The target was a YCII-related domain-containing protein from Actinomycetes, possibly just one domain of it. Its site combined a helical surface, partly charged and partly hydrophobic, with a neighboring strand.

Target sequence: MTARFAYFYLMGADTARIRSSARAHAEHWRTLALADYLGGPFGDRSGGLITFRADDVRDAERMVASDPFFLEGLLDSWTLKEWAVDGAPG

Starting nanobody: QVQLQESGGGLVQAGGSLRLSCAASGTTFSILYMGWYRQAPGKERELVAGIVRGVPIYYADSVKSRFTISRDNAKNTVYLQMNSLKPEDTAVYYCAASRRGGRVGDYWGQGTQVTVSS

The two are predicted to dock like this:
Amino acid sequence: MTARFAYFYLMGADTARIRSSARAHAEHWRTLALADYLGGPFGDRSGGLITFRADDVRDAERMVASDPFFLEGLLDSWTLKEWAVDGAPG
Amino acid sequence: QVQLQESGGGLVQAGGSLRLSCAASGTTFSILYMGWYRQAPGKERELVAGIVRGVPIYYADSVKSRFTISRDNAKNTVYLQMNSLKPEDTAVYYCAASRRGGRVGDYWGQGTQVTVSS
């Protein structure tokens, strides 16, 4: 059984490099084809929230660290938590 | 605090091999990511290879199949095995680390020179 994760991230100040890497960031997450995936930037574009299922926290950590935003040093900070979702589907 | 020290650089002929080491000390249990970066004269620093805990997660296209990143869990040391070296690989190689939740480049080593002669 897989676990559910929430990945919250805040962007740094290098707007030009962030813009140039945004497509690669989106493609990274798209190609993972993760179960129960919901993700996108915040409305003010200060960062984003991505939720998904993965086998365990180590798999989730590798997914985060493989994101171009992380690898290129474009994040200010980020948090990854296993998430016990309340209100199971009916 | 984390301190990173690179070693293993040097002069080598094209086609040769070198193995770089990056020893981490300090609060190393908090490190999630380690990577090798390089900077040639007059160029920007570029990512070469990255590893999370013990699993390689990235190689630059220019080094795929020739370079291997690995980690010795017991020694808090990350390695870059560089085979089939080319003059284009000449650069100062830097080790970088990031804690969980932190950013790449929070910790850098001082660098080790790799020079590949033709």

Nothing was tested at the bench, so all structures and binding effects here are computational predictions. Numbering runs sequentially along each chain, without an antibody scheme, and every edit was made in the binder.

## Round 1: Positions 53 and 57

The edits were Arg53 to His and Ile57 to Tyr. Arg53 had lain against target Arg58 and formed a salt bridge with Glu61, while Ile57 touched target Arg62 and Ala65. The pair was computed to be strongly unfavorable. No reliable complex emerged, leaving the cause unresolved.

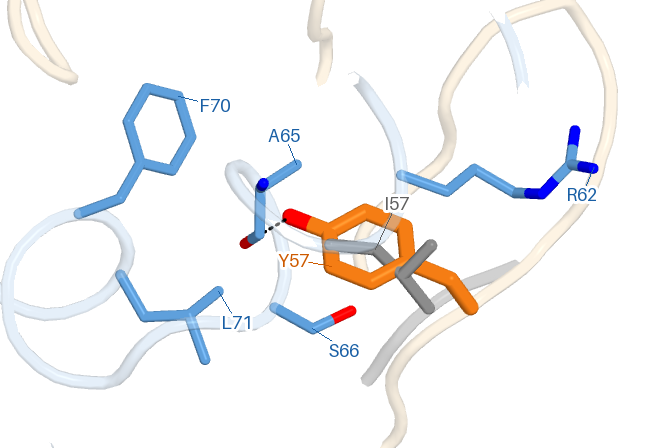
Ile57 to Tyr, with the old side chain gray, the new one orange, and target residues including Arg62 and Ala65 blue. Throughout, dashed lines are the polar contacts of just the one model drawn; a bond that most other predictions lack is treated as absent in the text.

## Round 2: Position 103

Arg103, which grazed target Leu75 and Asp76, went to Thr. The modelled interaction stayed about the same. Thr hydrogen-bonded to the target's Leu75 backbone, apparently for little gain, and was not kept.

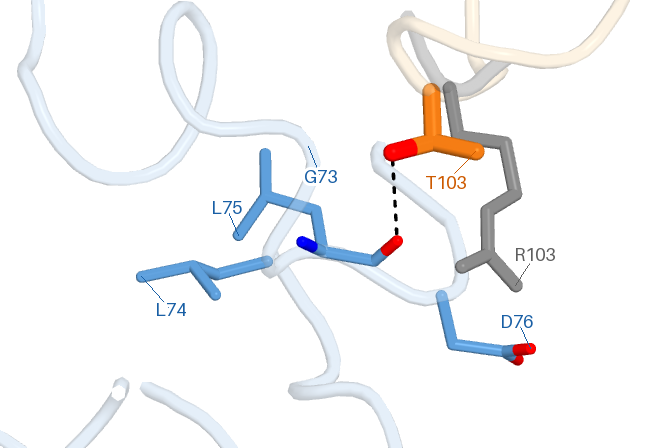
Arg103 to Thr near target Leu75 and Asp76.

## Round 3: Positions 32 and 100

Leu32 to Val came with Arg100 to Lys. Both old residues touched target Glu61 and Trp78, and Arg100 also bonded to the target's Leu80 backbone. This variant was expected to be a much weaker binder. Both replacements made only glancing contact, perhaps because they were shorter.

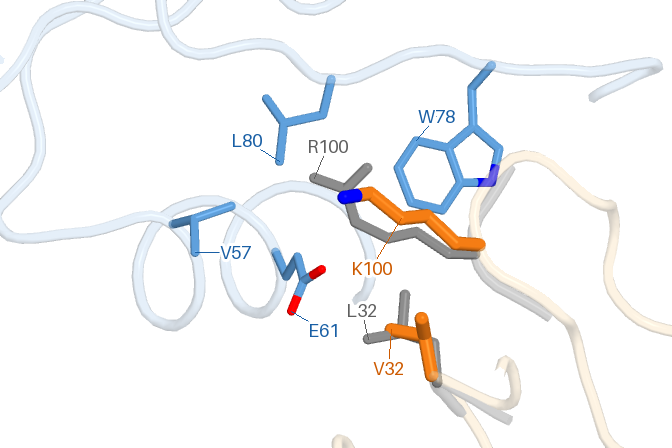
Leu32 to Val and Arg100 to Lys near target Glu61, Trp78 and Leu80.

## Round 4: Positions 58 and 106

Tyr58, resting on target Leu71, went to Ile, and Asp106, which had no stable contact, went to Arg. The modelled interaction got stronger, and this became the parent sequence. Ile58 still met Leu71, Arg106 found no steady partner, and binder Arg100 stopped packing against target Trp78. An aliphatic side chain may suit Leu71, but neither edit was isolated.

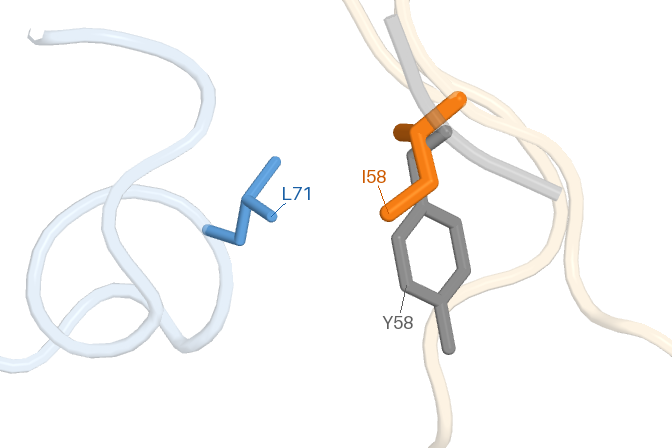
Tyr58 to Ile beside target Leu71.

## Round 5: Positions 29, 54, 55 and 104

Phe29 to Ser, Gly54 to Asp, Val55 to Thr and Val104 to Thr replaced residues with no persistent contacts in the parent sequence. The set was computed to be favorable and was carried forward.

Asp54 brushed target Arg58, Thr55 met target Arg62, and Ser29 stayed free. Binder Gly102 and Thr104 made backbone hydrogen bonds with target Trp78 and Asp76, respectively, while binder Arg100 lost its salt bridge to target Glu61. Pairing CDR3 along the strand plausibly helped.

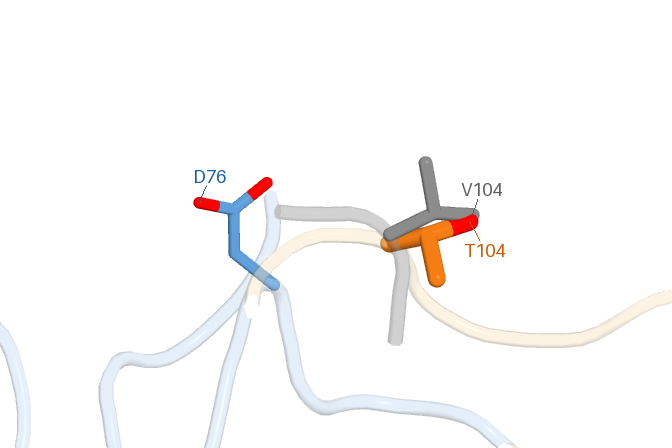
Val104 to Thr beside target Asp76.

## Round 6: Position 30

Ser30, without a steady target partner, went to Asn. The edit was computed to be neutral and was dropped. Asn was equally uninvolved, although binder Arg100 regained its salt bridge.

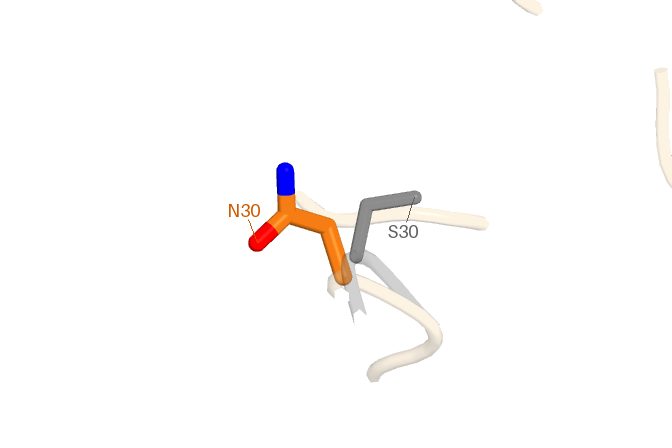
Ser30 to Asn, with no target residue close enough to draw.

## Round 7: Position 100

Arg100, by now only skimming target Glu61 and Trp78, went to Asn. The result was expected to be a stronger binder and became the parent sequence.

Asn packed against target Trp78 and Leu80 and hydrogen-bonded to the Leu80 backbone. Strand pairing shifted from binder Gly102 and Thr104 to Gly101 and Gly105. Binder Ser98 reached target Trp78, while Thr55 left target Arg62. The compact amide probably let CDR3 settle better against the strand.

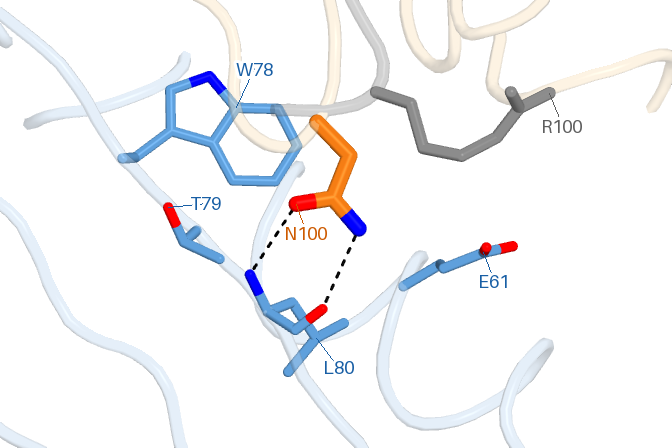
Arg100 to Asn near target Glu61, Trp78 and Leu80.

## Round 8: Positions 53 and 99

Arg53 to Glu altered the contact with target Arg58 and Glu61, and Arg99 to Leu replaced a residue grazing target Trp78. The modelled interaction got much weaker. Glu53 formed a salt bridge with Arg58 but sat near the negative Glu61, while Leu99 remained marginal. Binder Asn100 lost its Trp78 packing and Leu80 bond on the target, so repulsion and a disturbed CDR3 may both have contributed.

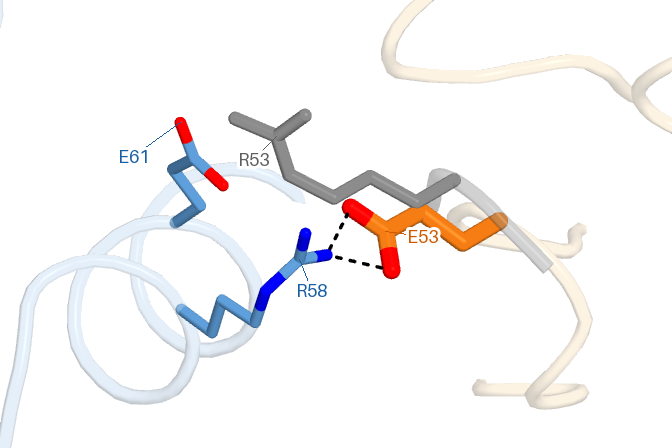
Arg53 to Glu beside target Arg58 and Glu61.

## Round 9: Positions 58, 101, 105 and 106

This round combined Ile58 to Asn, Gly101 to Ser, Gly105 to Leu and Arg106 to Phe. On the target, Ile58 had touched Leu71, the glycines had paired with Trp78 and Asp76, and Arg106 had bonded to the Phe70 backbone. The combination was computed to be unfavorable.

Phe106 covered target Phe70, Leu71 and Gly73, but the other replacements hardly engaged and binder Asn100 loosened. The added packing apparently did not cover those losses.

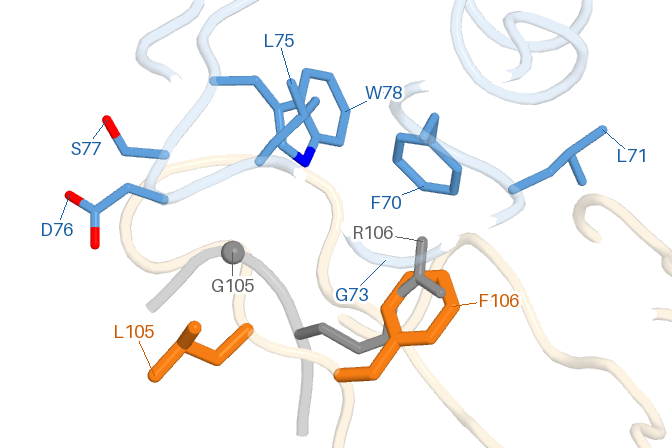
Gly105 to Leu and Arg106 to Phe near target Phe70, Leu71 and Asp76.

## Round 10: Position 52

Val52, lying against target Arg62, went to Trp. A far weaker binder was expected. Trp reached target Glu61, Ala65, Phe70 and Trp78, but binder Leu32 lost its packing and binder Tyr33 left target Leu71. The large ring likely displaced CDR1.

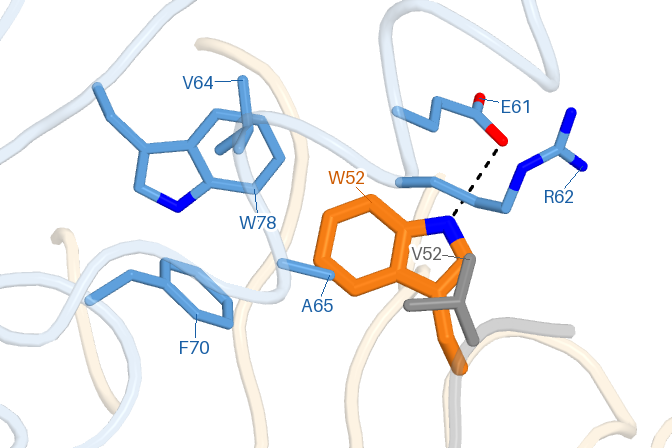
Val52 to Trp among target Glu61, Ala65, Phe70 and Trp78.

## Round 11: Position 105

Gly105, backbone-paired with target Asp76, went to Phe. The modelled interaction weakened. Phe lay against target Leu71 and Gly73, but the pairing disappeared, as did binder Arg106's bond to target Phe70. Accommodating the ring probably pulled this segment off the strand.

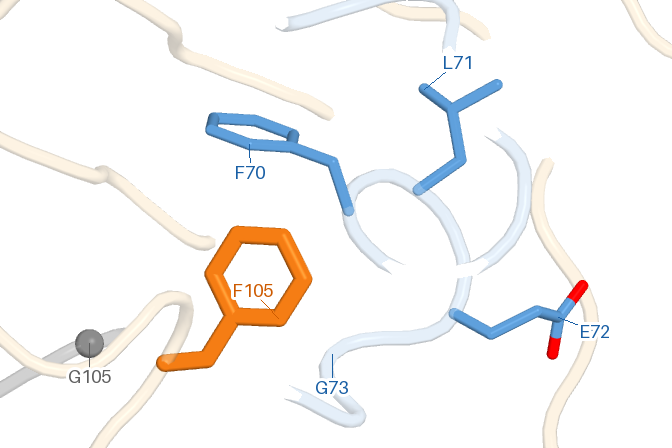
Gly105 to Phe near target Leu71 and Gly73, with the old binder laid onto the new pose.

## Round 12: Position 106

Arg106 to Leu replaced the residue bonded to the target's Phe70 backbone. Predicted binding was essentially unchanged, so Arg stayed. Leu touched target Gly73 and binder Gly105 gained a backbone bond with target Leu75, possibly an even trade.

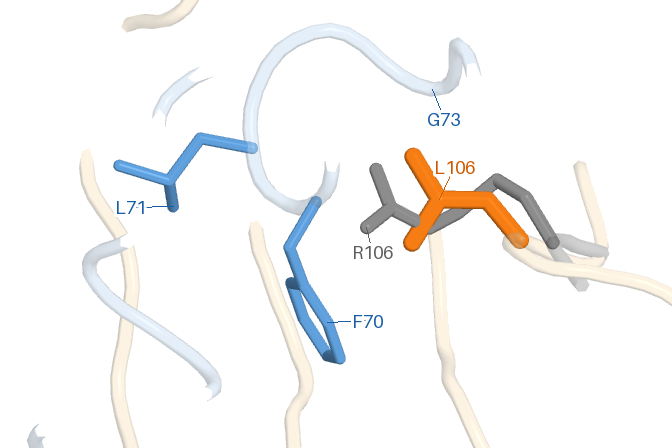
Arg106 to Leu near target Phe70, Leu71 and Gly73.

## Round 13: Position 103

Arg103, loosely adjacent to target Asp76 and Ser77, went to Asn. This was computed to make little difference, and the parent sequence stood. Asn was just as peripheral, suggesting that this side chain contributed little.

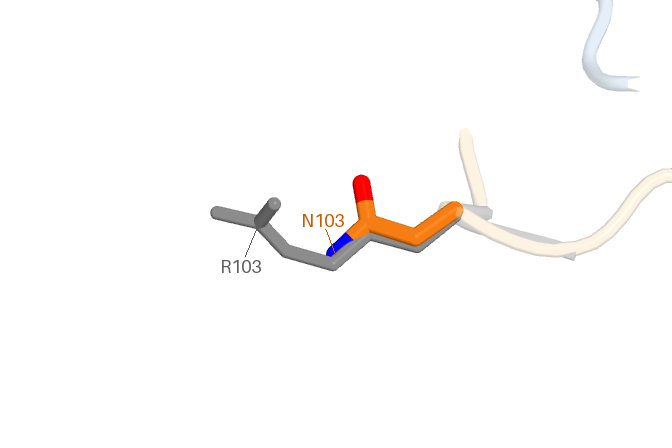
Arg103 to Asn, with no target residue near enough to show.

## Round 14: Positions 53, 101, 102 and 103

Arg53 to Tyr accompanied Gly101 to Tyr, Gly102 to Asp and Arg103 to Trp. Arg53 had engaged target Arg58 and Glu61, Gly101 had paired with target Trp78, and the others had skimmed the strand. Together they were computed to be highly unfavorable.

Tyr53 kept the same neighbors and Trp103 stayed marginal. Pairing moved to Asp102, and binder Asn100 lost its hydrogen bond to target Leu80, making CDR3 rearrangement a plausible cause.

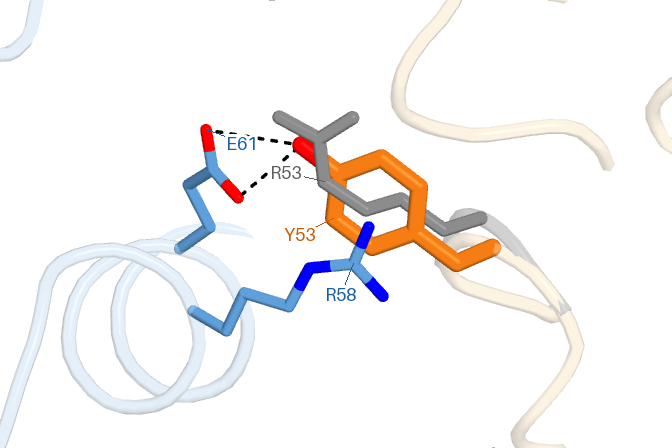
Arg53 to Tyr beside target Arg58 and Glu61.

## Round 15: Position 53

Arg53 alone went to Trp, replacing the salt-bridge partner of target Glu61. The variant was expected to bind about as well and was not adopted. Trp packed against target Arg58 and Glu61 and hydrogen-bonded to the latter. That, plus relief of repulsion from Arg58, may have offset the missing bridge.

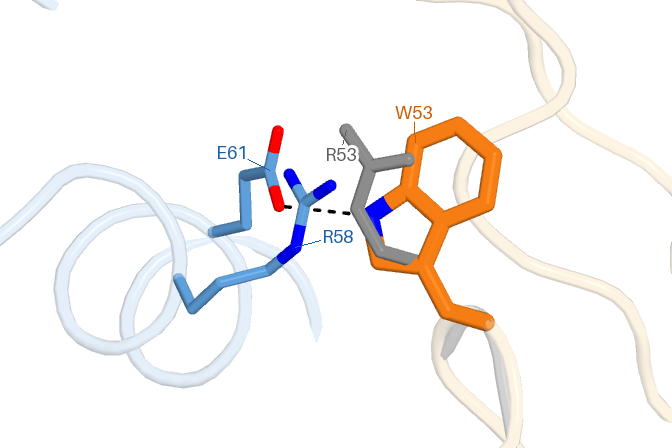
Arg53 to Trp beside target Arg58 and Glu61.

## Round 16: Positions 33, 53, 58 and 103

The edits were Tyr33 to Leu, Arg53 to Thr, Ile58 to Tyr and Arg103 to His. On the target, Tyr33 had covered Phe70 and Leu71, Arg53 had met Arg58 and Glu61, Ile58 had touched Leu71, and Arg103 had grazed the strand. The modelled interaction became far weaker.

Leu33 kept only Phe70, Thr53 scarcely reached Glu61, and binder Tyr37 stopped packing against Leu71. Tyr58 and His103 resembled their predecessors in contacts. Thinner coverage of the helical surface was the likely cost.

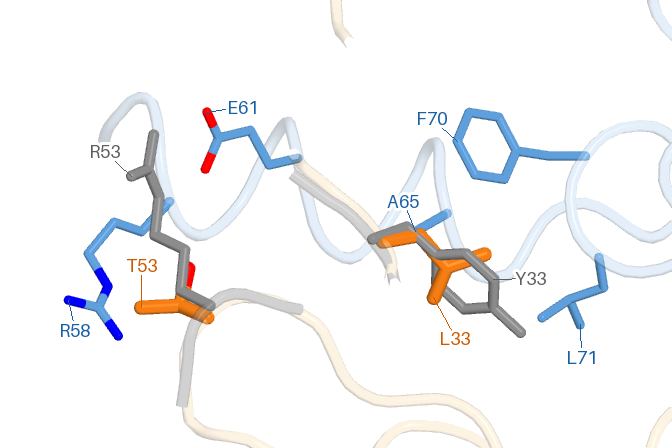
Tyr33 to Leu and Arg53 to Thr near target Glu61, Phe70 and Leu71.

## Round 17: Positions 32, 52, 53 and 101

Leu32 to His, Val52 to Lys, Arg53 to Trp and Gly101 to Ser changed residues that collectively touched target Arg58, Glu61, Arg62 and Trp78. The result was expected to be a much weaker binder, and it could not be placed confidently. Since Trp53 alone was tolerated, the other edits or their combination were probably responsible.

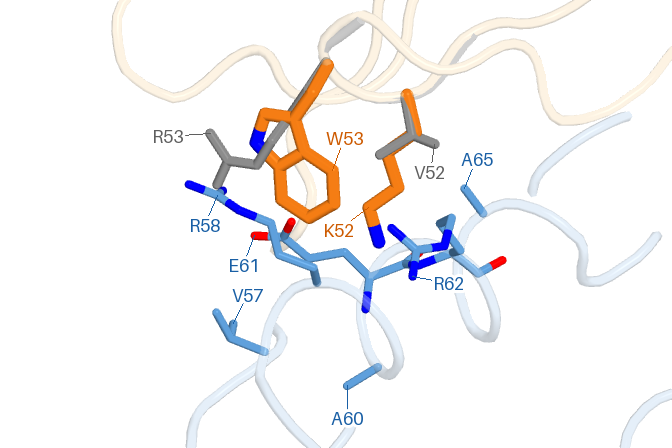
Val52 to Lys and Arg53 to Trp near target Arg58, Glu61 and Arg62, with the variant laid onto the earlier pose.

## Round 18: Position 105

Gly105, the backbone partner of target Asp76, went to Ala. The modelled interaction held steady, and Gly was retained. Ala preserved the pairing and touched target Leu75 and Asp76, suggesting room for a methyl group.

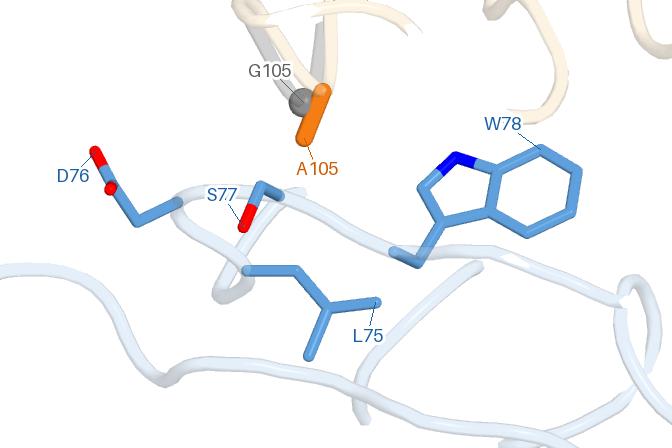
Gly105 to Ala near target Leu75 and Asp76.

## Round 19: Positions 57, 100, 103 and 106

Ile57 to Glu joined Asn100 to Met, Arg103 to Ala and Arg106 to Val. On the target, Ile57 had met Arg62 and Ala65, Asn100 had held Trp78 and Leu80, Arg103 had brushed the strand, and Arg106 had bonded to Phe70. The set was computed to be very unfavorable. With no trustworthy pose, contacts could not explain why.

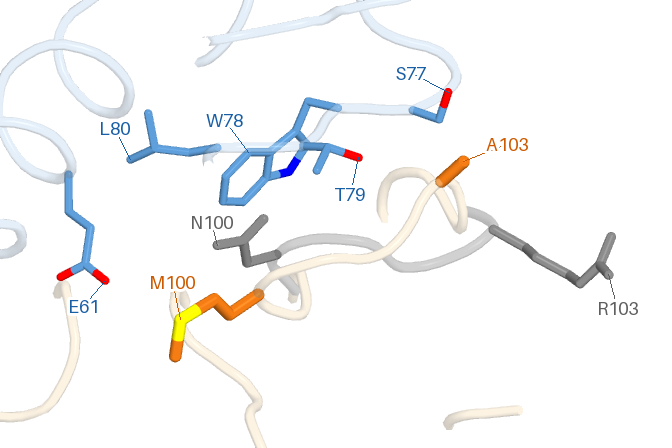
Asn100 to Met and Arg103 to Ala near target Ser77, Trp78 and Leu80.

## What the predictions favored

The best design came from round 7 and was expected to be a much stronger binder than the start. It carried Ser29, Asp54, Thr55, Ile58, Asn100, Thr104 and Arg106.

Final sequence: QVQLQESGGGLVQAGGSLRLSCAASGTTSSILYMGWYRQAPGKERELVAGIVRDTPIIYADSVKSRFTISRDNAKNTVYLQMNSLKPEDTAVYYCAASRNGGRTGRYWGQGTQVTVSS

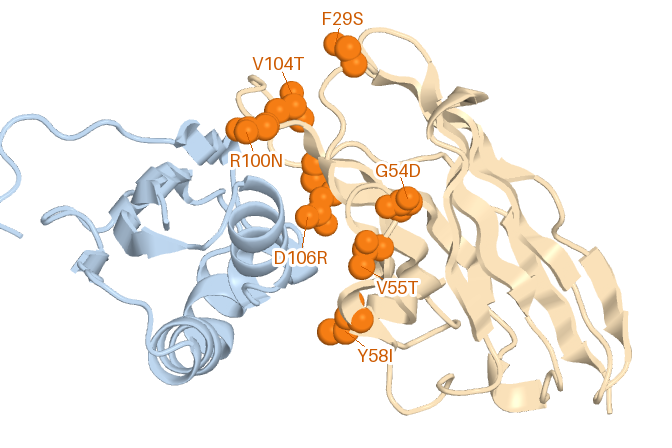
The final complex, with the target pale blue, the binder pale orange and the changed side chains as orange spheres.

The predictions favored hydrophobic coverage of target Phe70 and Leu71, supplied by binder Tyr33, Tyr37, Leu47 and Ile58. Moderate aliphatic side chains served nearby, with Leu32 against target Glu61 and Trp78, and Val52 and Ile57 against target Arg62. Binder position 53 accepted Arg or Trp, both able to lie along target Arg58 and donate a hydrogen bond to Glu61.

At the strand, they favored a compact Asn at binder position 100 and backbone pairing through Gly101 and Gly or Ala at 105. Binder positions 30, 103 and 106 tolerated the single edits tried. The clearest things to avoid were bulky rings at 52 and 105, which added contacts while disrupting existing ones. Less certainly, since the evidence came from combined edits, the predictions also disfavored a negative charge at 53, shorter side chains at 32 or 33, and replacing Gly101.